# Minibinder edits against integration host factor subunit alpha

The target is integration host factor subunit alpha from Aquificota.

Target sequence: MIKSDIIARVMEELGYTRAQADRAVNAVLETVIEALSQGENVIIRKFGSFEVYQSKRRKGRNLKTGEEVPIPPQRVVRFKPSKKLKFVED

Starting binder: SESELIAIQVALLMAAVALFAARKSTKELMEEMREAFSENKDELGISDFKVEQDEDGNLIIYFVDKNGNLGYAEFVLPQ

Here is the predicted structure of the unmutated complex.
Amino acid sequence: MIKSDIIARVMEELGYTRAQADRAVNAVLETVIEALSQGENVIIRKFGSFEVYQSKRRKGRNLKTGEEVPIPPQRVVRFKPSKKLKFVED
Amino acid sequence: SESELIAIQVALLMAAVALFAARKSTKELMEEMREAFSENKDELGISDFKVEQDEDGNLIIYFVDKNGNLGYAEFVLPQ
């Protein structure tokens, strides 16, 4: 579980109790959620950025059949990882 | 609004997976995402999801909310 893994790392690195780490992680997540909900981009240096934009119609896939289907216009979020995260080529 | 919140939470999970999958291959990152989304789909309020790679090499996570609506979020891979 990735949220709990982050909480565990905060406990380990900062010497927080689980309750303190949980509170800190939730506060960060709630702040990011609120900003994105208001349409604001969020940039975290050395980690990445979240961008909110109005998509045009796009084809998606019916998850049961795999057929391409149109997706109506909607707000979407994209994450751009920092180069510091470094993903290797396959 | 509820659909937007789901898309935001999906994007947050993608970013969290990227943190723990740093330095792994794209294929490994996609498998980590599938695993994380499978473990968290009920909490996210989605009934189904699919992790795919587009023509440009970026990752797209399609999801279906509990009302059957299809949405997506994008993960931009550096070149």
């Amino acid at each position: 579980m990735i949220k709990s893994d982050i909480i565990a790392r905060v406990m380990e690195e900062l010497g927080y109790t689980r309750a303190q780490a949980d509170r800190a992680v939730n506060a960060v997540l709630e702040t990011v959620i609120e900003a994105l909900s208001q349409g604001e981009n969020v940039i975290i240096r050395k980690f990445g950025s979240f961008e909110v934009y109005q998509s045009k119609r796009r084809k998606g896939r019916n998850l049961k059949t795999g057929e391409e289907v149109p997706i109506p216009p909607q707000r979407v979020v994209r994450f751009k990882p920092s180069k510091k995260l470094k993903f290797v080529e396959d | 609004s509820e659909s937007e919140l789901i898309a935001i939470q999906v994007a947050l999970l993608m970013a969290a997976v990227a943190l723990f999958a740093a330095r792994k291959s794209t294929k490994e990152l996609m498998e980590e995402m599938r695993e994380a989304f499978s473990e968290n789909k009920d909490e996210l309020g989605i009934s189904d999801f699919k992790v795919e790679q587009d023509e440009d090499g970026n990752l797209i996570i399609y999801f279906v909310d509990k009302n059957g609506n299809l949405g997506y979020a994008e993960f931009v891979l550096p070149q």

All structures and binding changes here are computational predictions, not experimental observations.

## The first helix and the binder's sheet

The first mutant combines A16W and A22L. A16, in the binder's first helix, rests against the target's I2, and A22, in the following loop, against its L85. The pair likely disfavors complex formation, so the starting design remains the template. L22 still meets L85, but W16 trades I2 for I6, and the binder's F20 loses the target's I2, D5 and I6. The bulky indole may crowd out F20, though neither edit is tested alone.

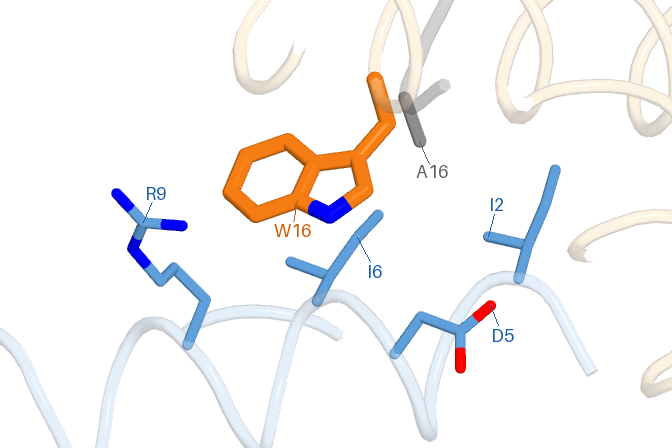
A16W near the target's I2, D5, I6 and R9, with the old side chain gray, the new one orange and target residues blue. Dashes in these pictures mark polar contacts in a single prediction; the text counts only contacts that most of the models share.

Next is Y72V, in the binder's third strand, where the tyrosine lies against the target's S55, I71 and V76. Binding drops, per the model. V72 only grazes its surroundings, which suggests that valine is too short to cover this patch.

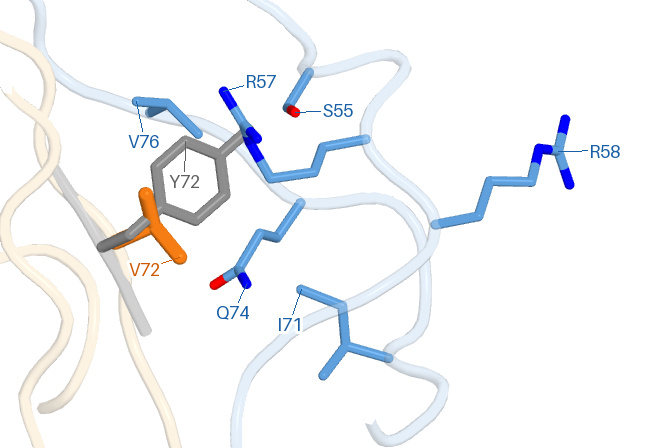
Y72V with the target's S55, R57, R58, I71, Q74 and V76.

A16E comes with D48Q, replacing the alanine against the target's I2 and a first-strand aspartate against its L63. In this mutant, the binder's predicted hold is essentially unchanged, and the template stays. E16 reaches both I2 and I6, while Q48 adds the target's K64. The extra contact may be offset by the cost of placing a charge beside isoleucines.

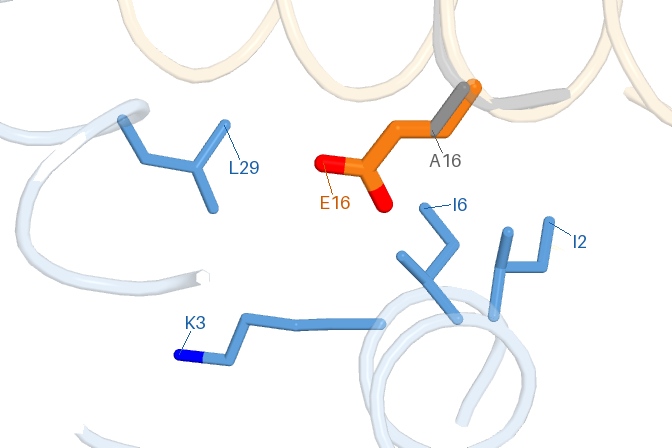
A16E with the target's I2, K3, I6 and L29.

F49Y and F75Y each add a hydroxyl. F49, in the first strand, only brushes the target's L63, whereas F75, in the third, sits against its F79, P81 and F87. This form is predicted to perform worse than the template. Y49 remains peripheral, Y75 loses F87, and the binder's loop at A22 and R23 lets go of the target's L85. A polar group may be unwelcome in that hydrophobic cluster, but either edit could contribute.

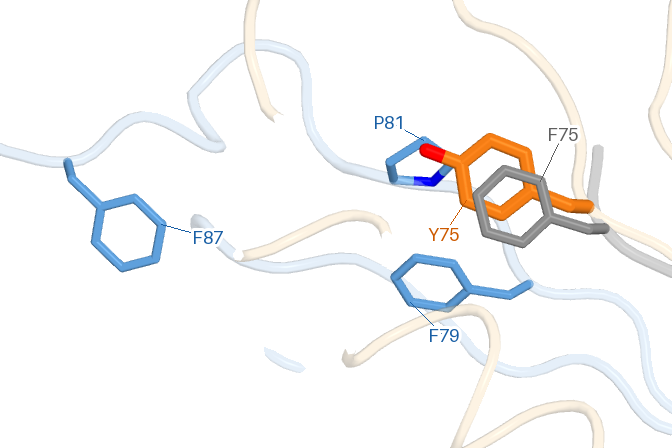
F75Y with the target's F79, P81 and F87.

L70F and A73F both enlarge third-strand residues. L70 contacts the target's G60 and I71, and A73 hardly reaches its V77. Carrying both, the binder forms a weaker modelled interaction than the template does. F73 gains the target's V77, R78 and F79, but F70 gives up the leucine's contacts and merely skims R61 and Q74. The loss at one site may outweigh the gain at the other.

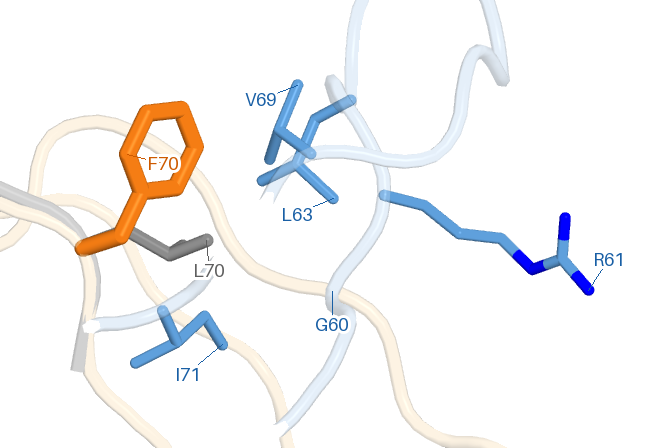
L70F with the target's G60, R61, L63, V69 and I71.

## Around the target's aromatic patch and tail

Now R23H is paired with F75Y. The binder's R23 makes backbone hydrogen bonds to the target's L85 and K86, while F75 contacts its F79, P81 and F87. The predicted effect is a looser hold. H23 lacks those bonds, Y75 again loses F87, and the binder's A22 leaves L85. Histidine has the same backbone groups as arginine, so the lost bonds suggest a shifted loop, which either edit might cause.

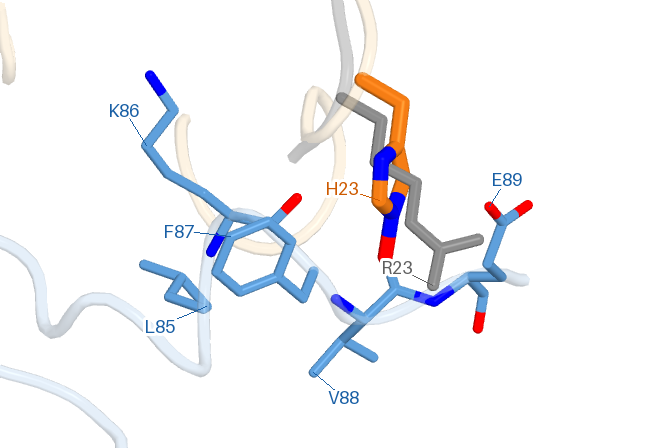
R23H with the target's L85, K86, F87, V88 and E89.

A15E changes a first-helix alanine nestled among the target's F47, F50 and F79. It likely disfavors complex formation, and by a wide margin. The model finds no reliable bound arrangement, so there are no new contacts to read. Presumably a larger, charged side chain finds neither room nor a polar partner among those rings.

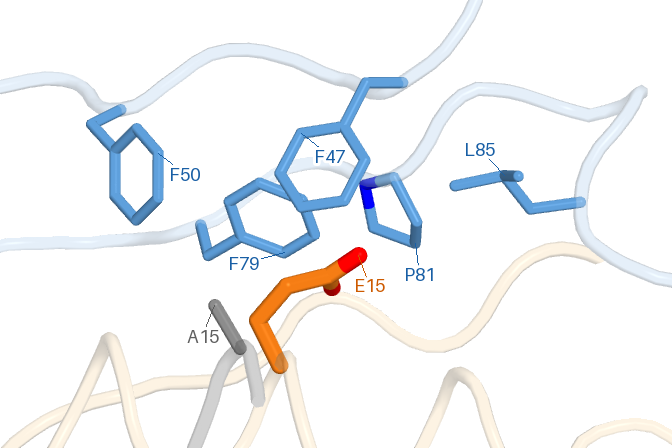
A15E with the target's F47, F50, F79, P81 and L85.

The next mutant carries F63V and A73I. The binder's F63, in the second strand, has no consistent target contact, and A73 only grazes the target's V77. Binding drops sharply, per the model. The new residues are just as uninvolved, and the lost backbone bond from the binder's R23 to the target's L85 hardly explains so large a change. The binder's own core may be disturbed, but that is a guess.

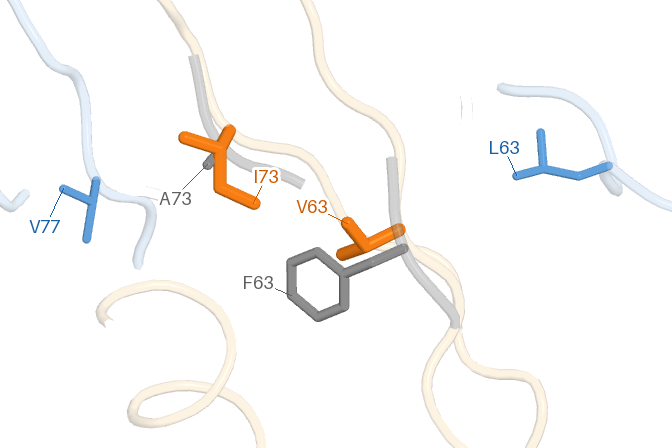
A73I and F63V with the target's L63 and V77.

L29H replaces a leucine in the binder's second helix that leans on the target's F87. In this mutant, the computed hold is weaker. H29 still meets F87, and the binder's L19 picks up the target's L85, but the binder's A11 loses the target's F50 and R23 loses its bond to L85. The more polar histidine probably makes a poorer partner for the phenyl ring.

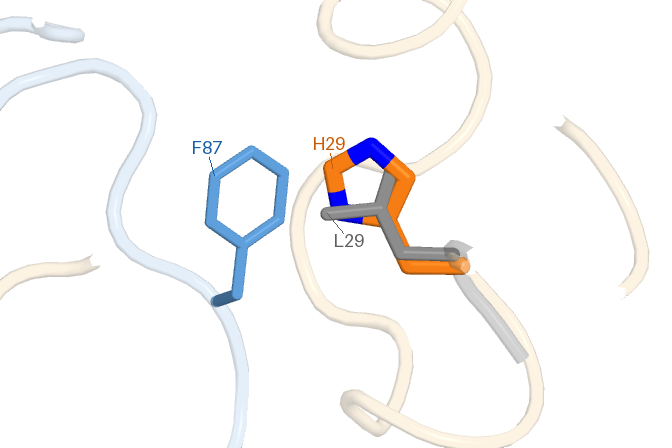
L29H with the target's F87.

Here F75Y is made alone, changing the ring that meets the target's F79, P81 and F87. This form is expected to perform worse than the template. Y75 keeps those partners this time, yet the binder's A22 and R23 lose the target's L85, and its L12 loses V32. The hydroxyl is therefore enough to hurt the prediction, perhaps by nudging neighboring parts of the interface apart.

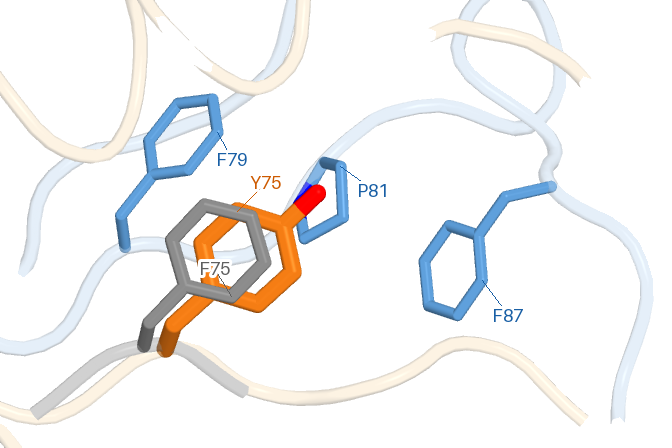
F75Y with the target's F79, P81 and F87.

## The edges of the interface

K27S and Y72F come together. K27, in the second helix, lies against the target's D90 and hydrogen-bonds to it through the backbone, while Y72 covers the target's S55, I71 and V76. Carrying both, the binder forms a stronger predicted interaction, and this mutant becomes the template. S27 keeps the backbone bond and adds a side-chain bond to D90. F72 keeps the tyrosine's partners and adds the target's R58. A short hydroxyl side chain plausibly suits the aspartate, and the patch seems to need the ring rather than its hydroxyl, but the credit cannot be divided.

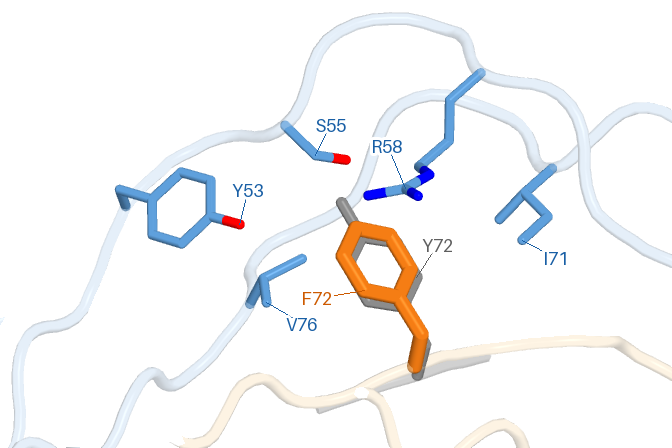
Y72F with the target's Y53, S55, R58, I71 and V76.

E39L and F49V alter peripheral residues: E39, in the second helix, brushes the target's M1, and F49 its L63. The modelled effect is a looser hold. L39 makes no lasting contact and V49 stays marginal. Elsewhere, hydrogen bonds vanish between the binder's T26 and the target's D90, and between its L70 and the target's Q74. The effect looks indirect, perhaps through weaker packing within the binder.

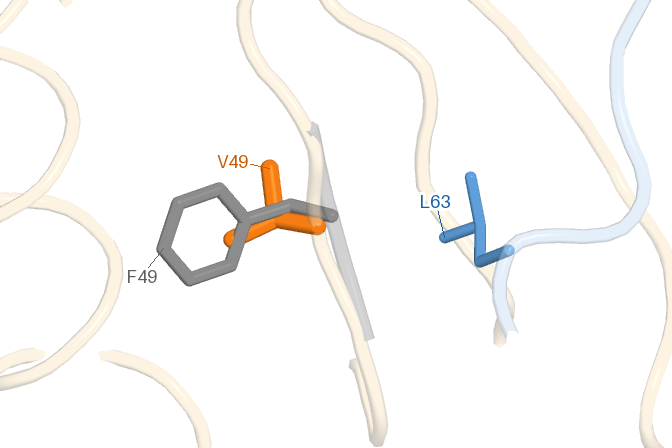
F49V with the target's L63.

A22D puts a charge on the loop residue that rests against the target's L85. On this template, it likely disfavors complex formation. D22 keeps L85 and hydrogen-bonds to the backbone of the target's K86, and the binder's R23 switches its backbone bond from L85 to K86. Meanwhile the binder's A18 loses the target's F87, and T26 its bond to D90. The new bond apparently does not repay the rearrangement here.

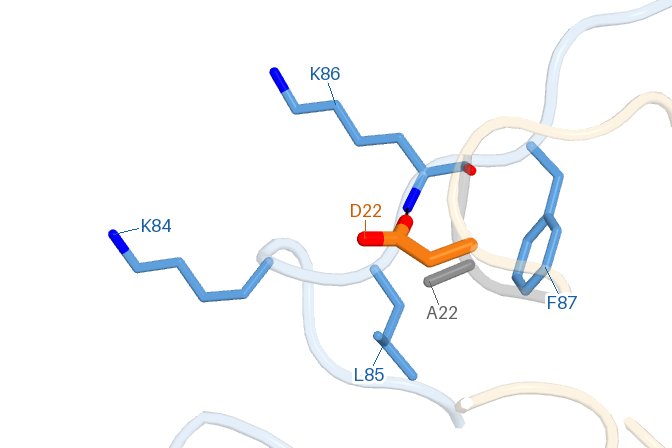
A22D with the target's K84, L85, K86 and F87.

A22D returns with A7P. A22 again starts against the target's L85, and A7, early in the first helix, only skims its R75 and V77. Binding rises, per the model, and both edits enter the template. D22 makes the same contacts as before and P7 stays marginal, but the binder's A18 is not pulled off the target's F87, and its V17 gains I2. Since A22D alone fares worse, the proline makes the difference in this pairing. It may adjust how the helix sits, though its own contacts do not show how.

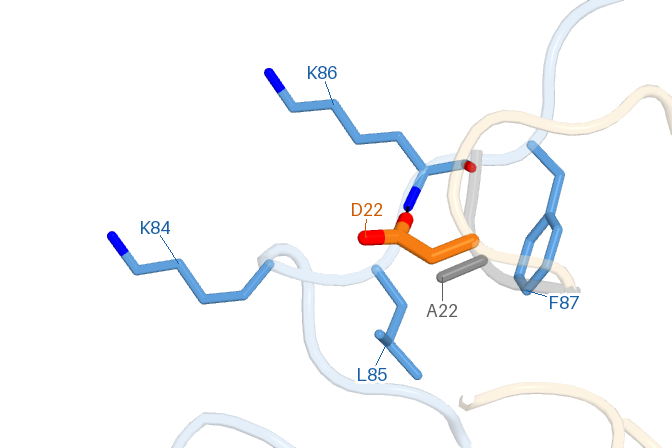
A22D with the target's K84, L85, K86 and F87.

## The helix face and the target's L63

I8L and M14Y both fall in the first helix. I8 fits against the target's I33, L36 and S37, and M14 against its F79. In this mutant, the predicted hold is weaker. The binder shifts on the target: L8 loses steady contact, Y14 meets the target's K3 and L29, and the binder's A11 and L12 lose partners. Either edit could be what unseats the helix from its hydrophobic bed.

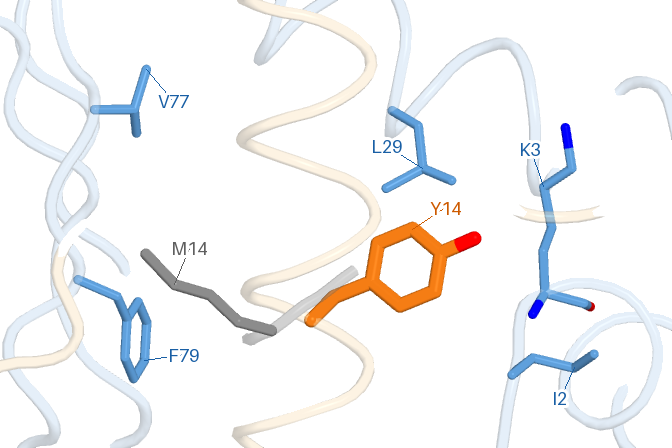
M14Y with the target's I2, K3, L29, V77 and F79.

K50R swaps a first-strand lysine that lies against the target's L63. This form is predicted to perform on a par with the template and is not carried forward. R50 keeps the contact and hydrogen-bonds to L63's backbone, and the binder's E74 gains a salt bridge with the target's R58. These polar links may do little more than replace bonds to water.

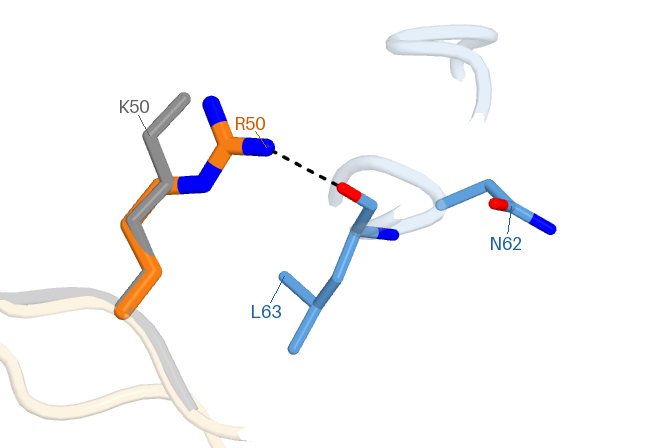
K50R with the target's N62 and L63.

A16M lengthens a first-helix alanine that, in the current template, scarcely reaches the target's I2. Carrying it, the binder forms a stronger computed interaction, and the edit is kept. M16 contacts both I2 and I6, the binder's L19 also gains I6, and F20 keeps its partners. Methionine probably suits the site because it offers reach without glutamate's charge or tryptophan's rigid bulk.

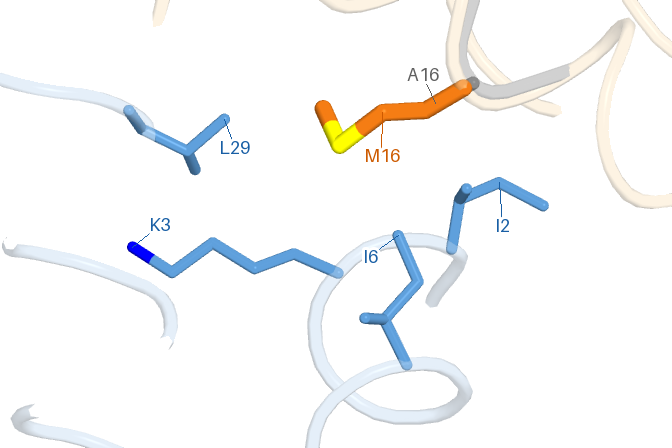
A16M with the target's I2, K3, I6 and L29.

## What the target wants

The best design carries A7P, A16M, A22D, K27S and Y72F. It is predicted to bind far better than the starting design, with a confidently modelled interface.

Final binder: SESELIPIQVALLMAMVALFADRKSTSELMEEMREAFSENKDELGISDFKVEQDEDGNLIIYFVDKNGNLGFAEFVLPQ

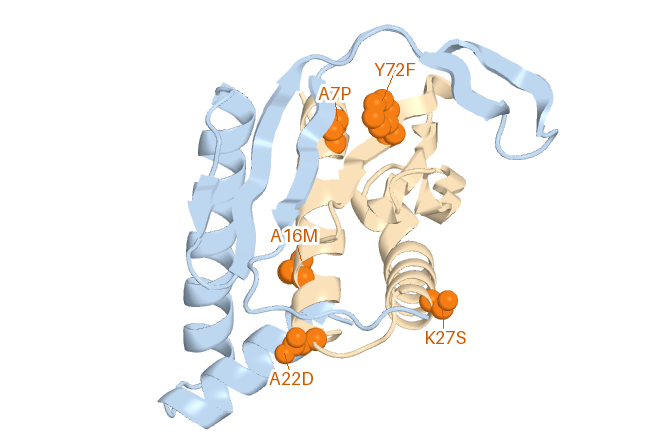
The final complex, with the target pale blue, the binder pale orange and side chains that differ from the start as orange spheres.

The predictions favor a hydrophobic face on the binder's first helix: I8 and L12 against the target's I33 and its neighbors, small alanines at 11 and 15 against its aromatic rings, and flexible M16 beside F20 over its I2 and I6.

In the third strand, they favor leucine at 70, an aromatic ring at 72 and phenylalanine rather than tyrosine at 75, while the binder's E74 and V76 pair with the target's backbone around F79. The target's tail is held by backbone bonds from the binder's loop, with the binder's L29 against F87 and S27 bonding to D90. Aspartate at binder position 22 is favored only alongside P7.

The model argues most strongly against a charge at position 15 and against the F63V and A73I pair. It also discourages more polar residues against the target's F87 and a short side chain at 72. Extra polar contacts at the rim do not guarantee a predicted gain.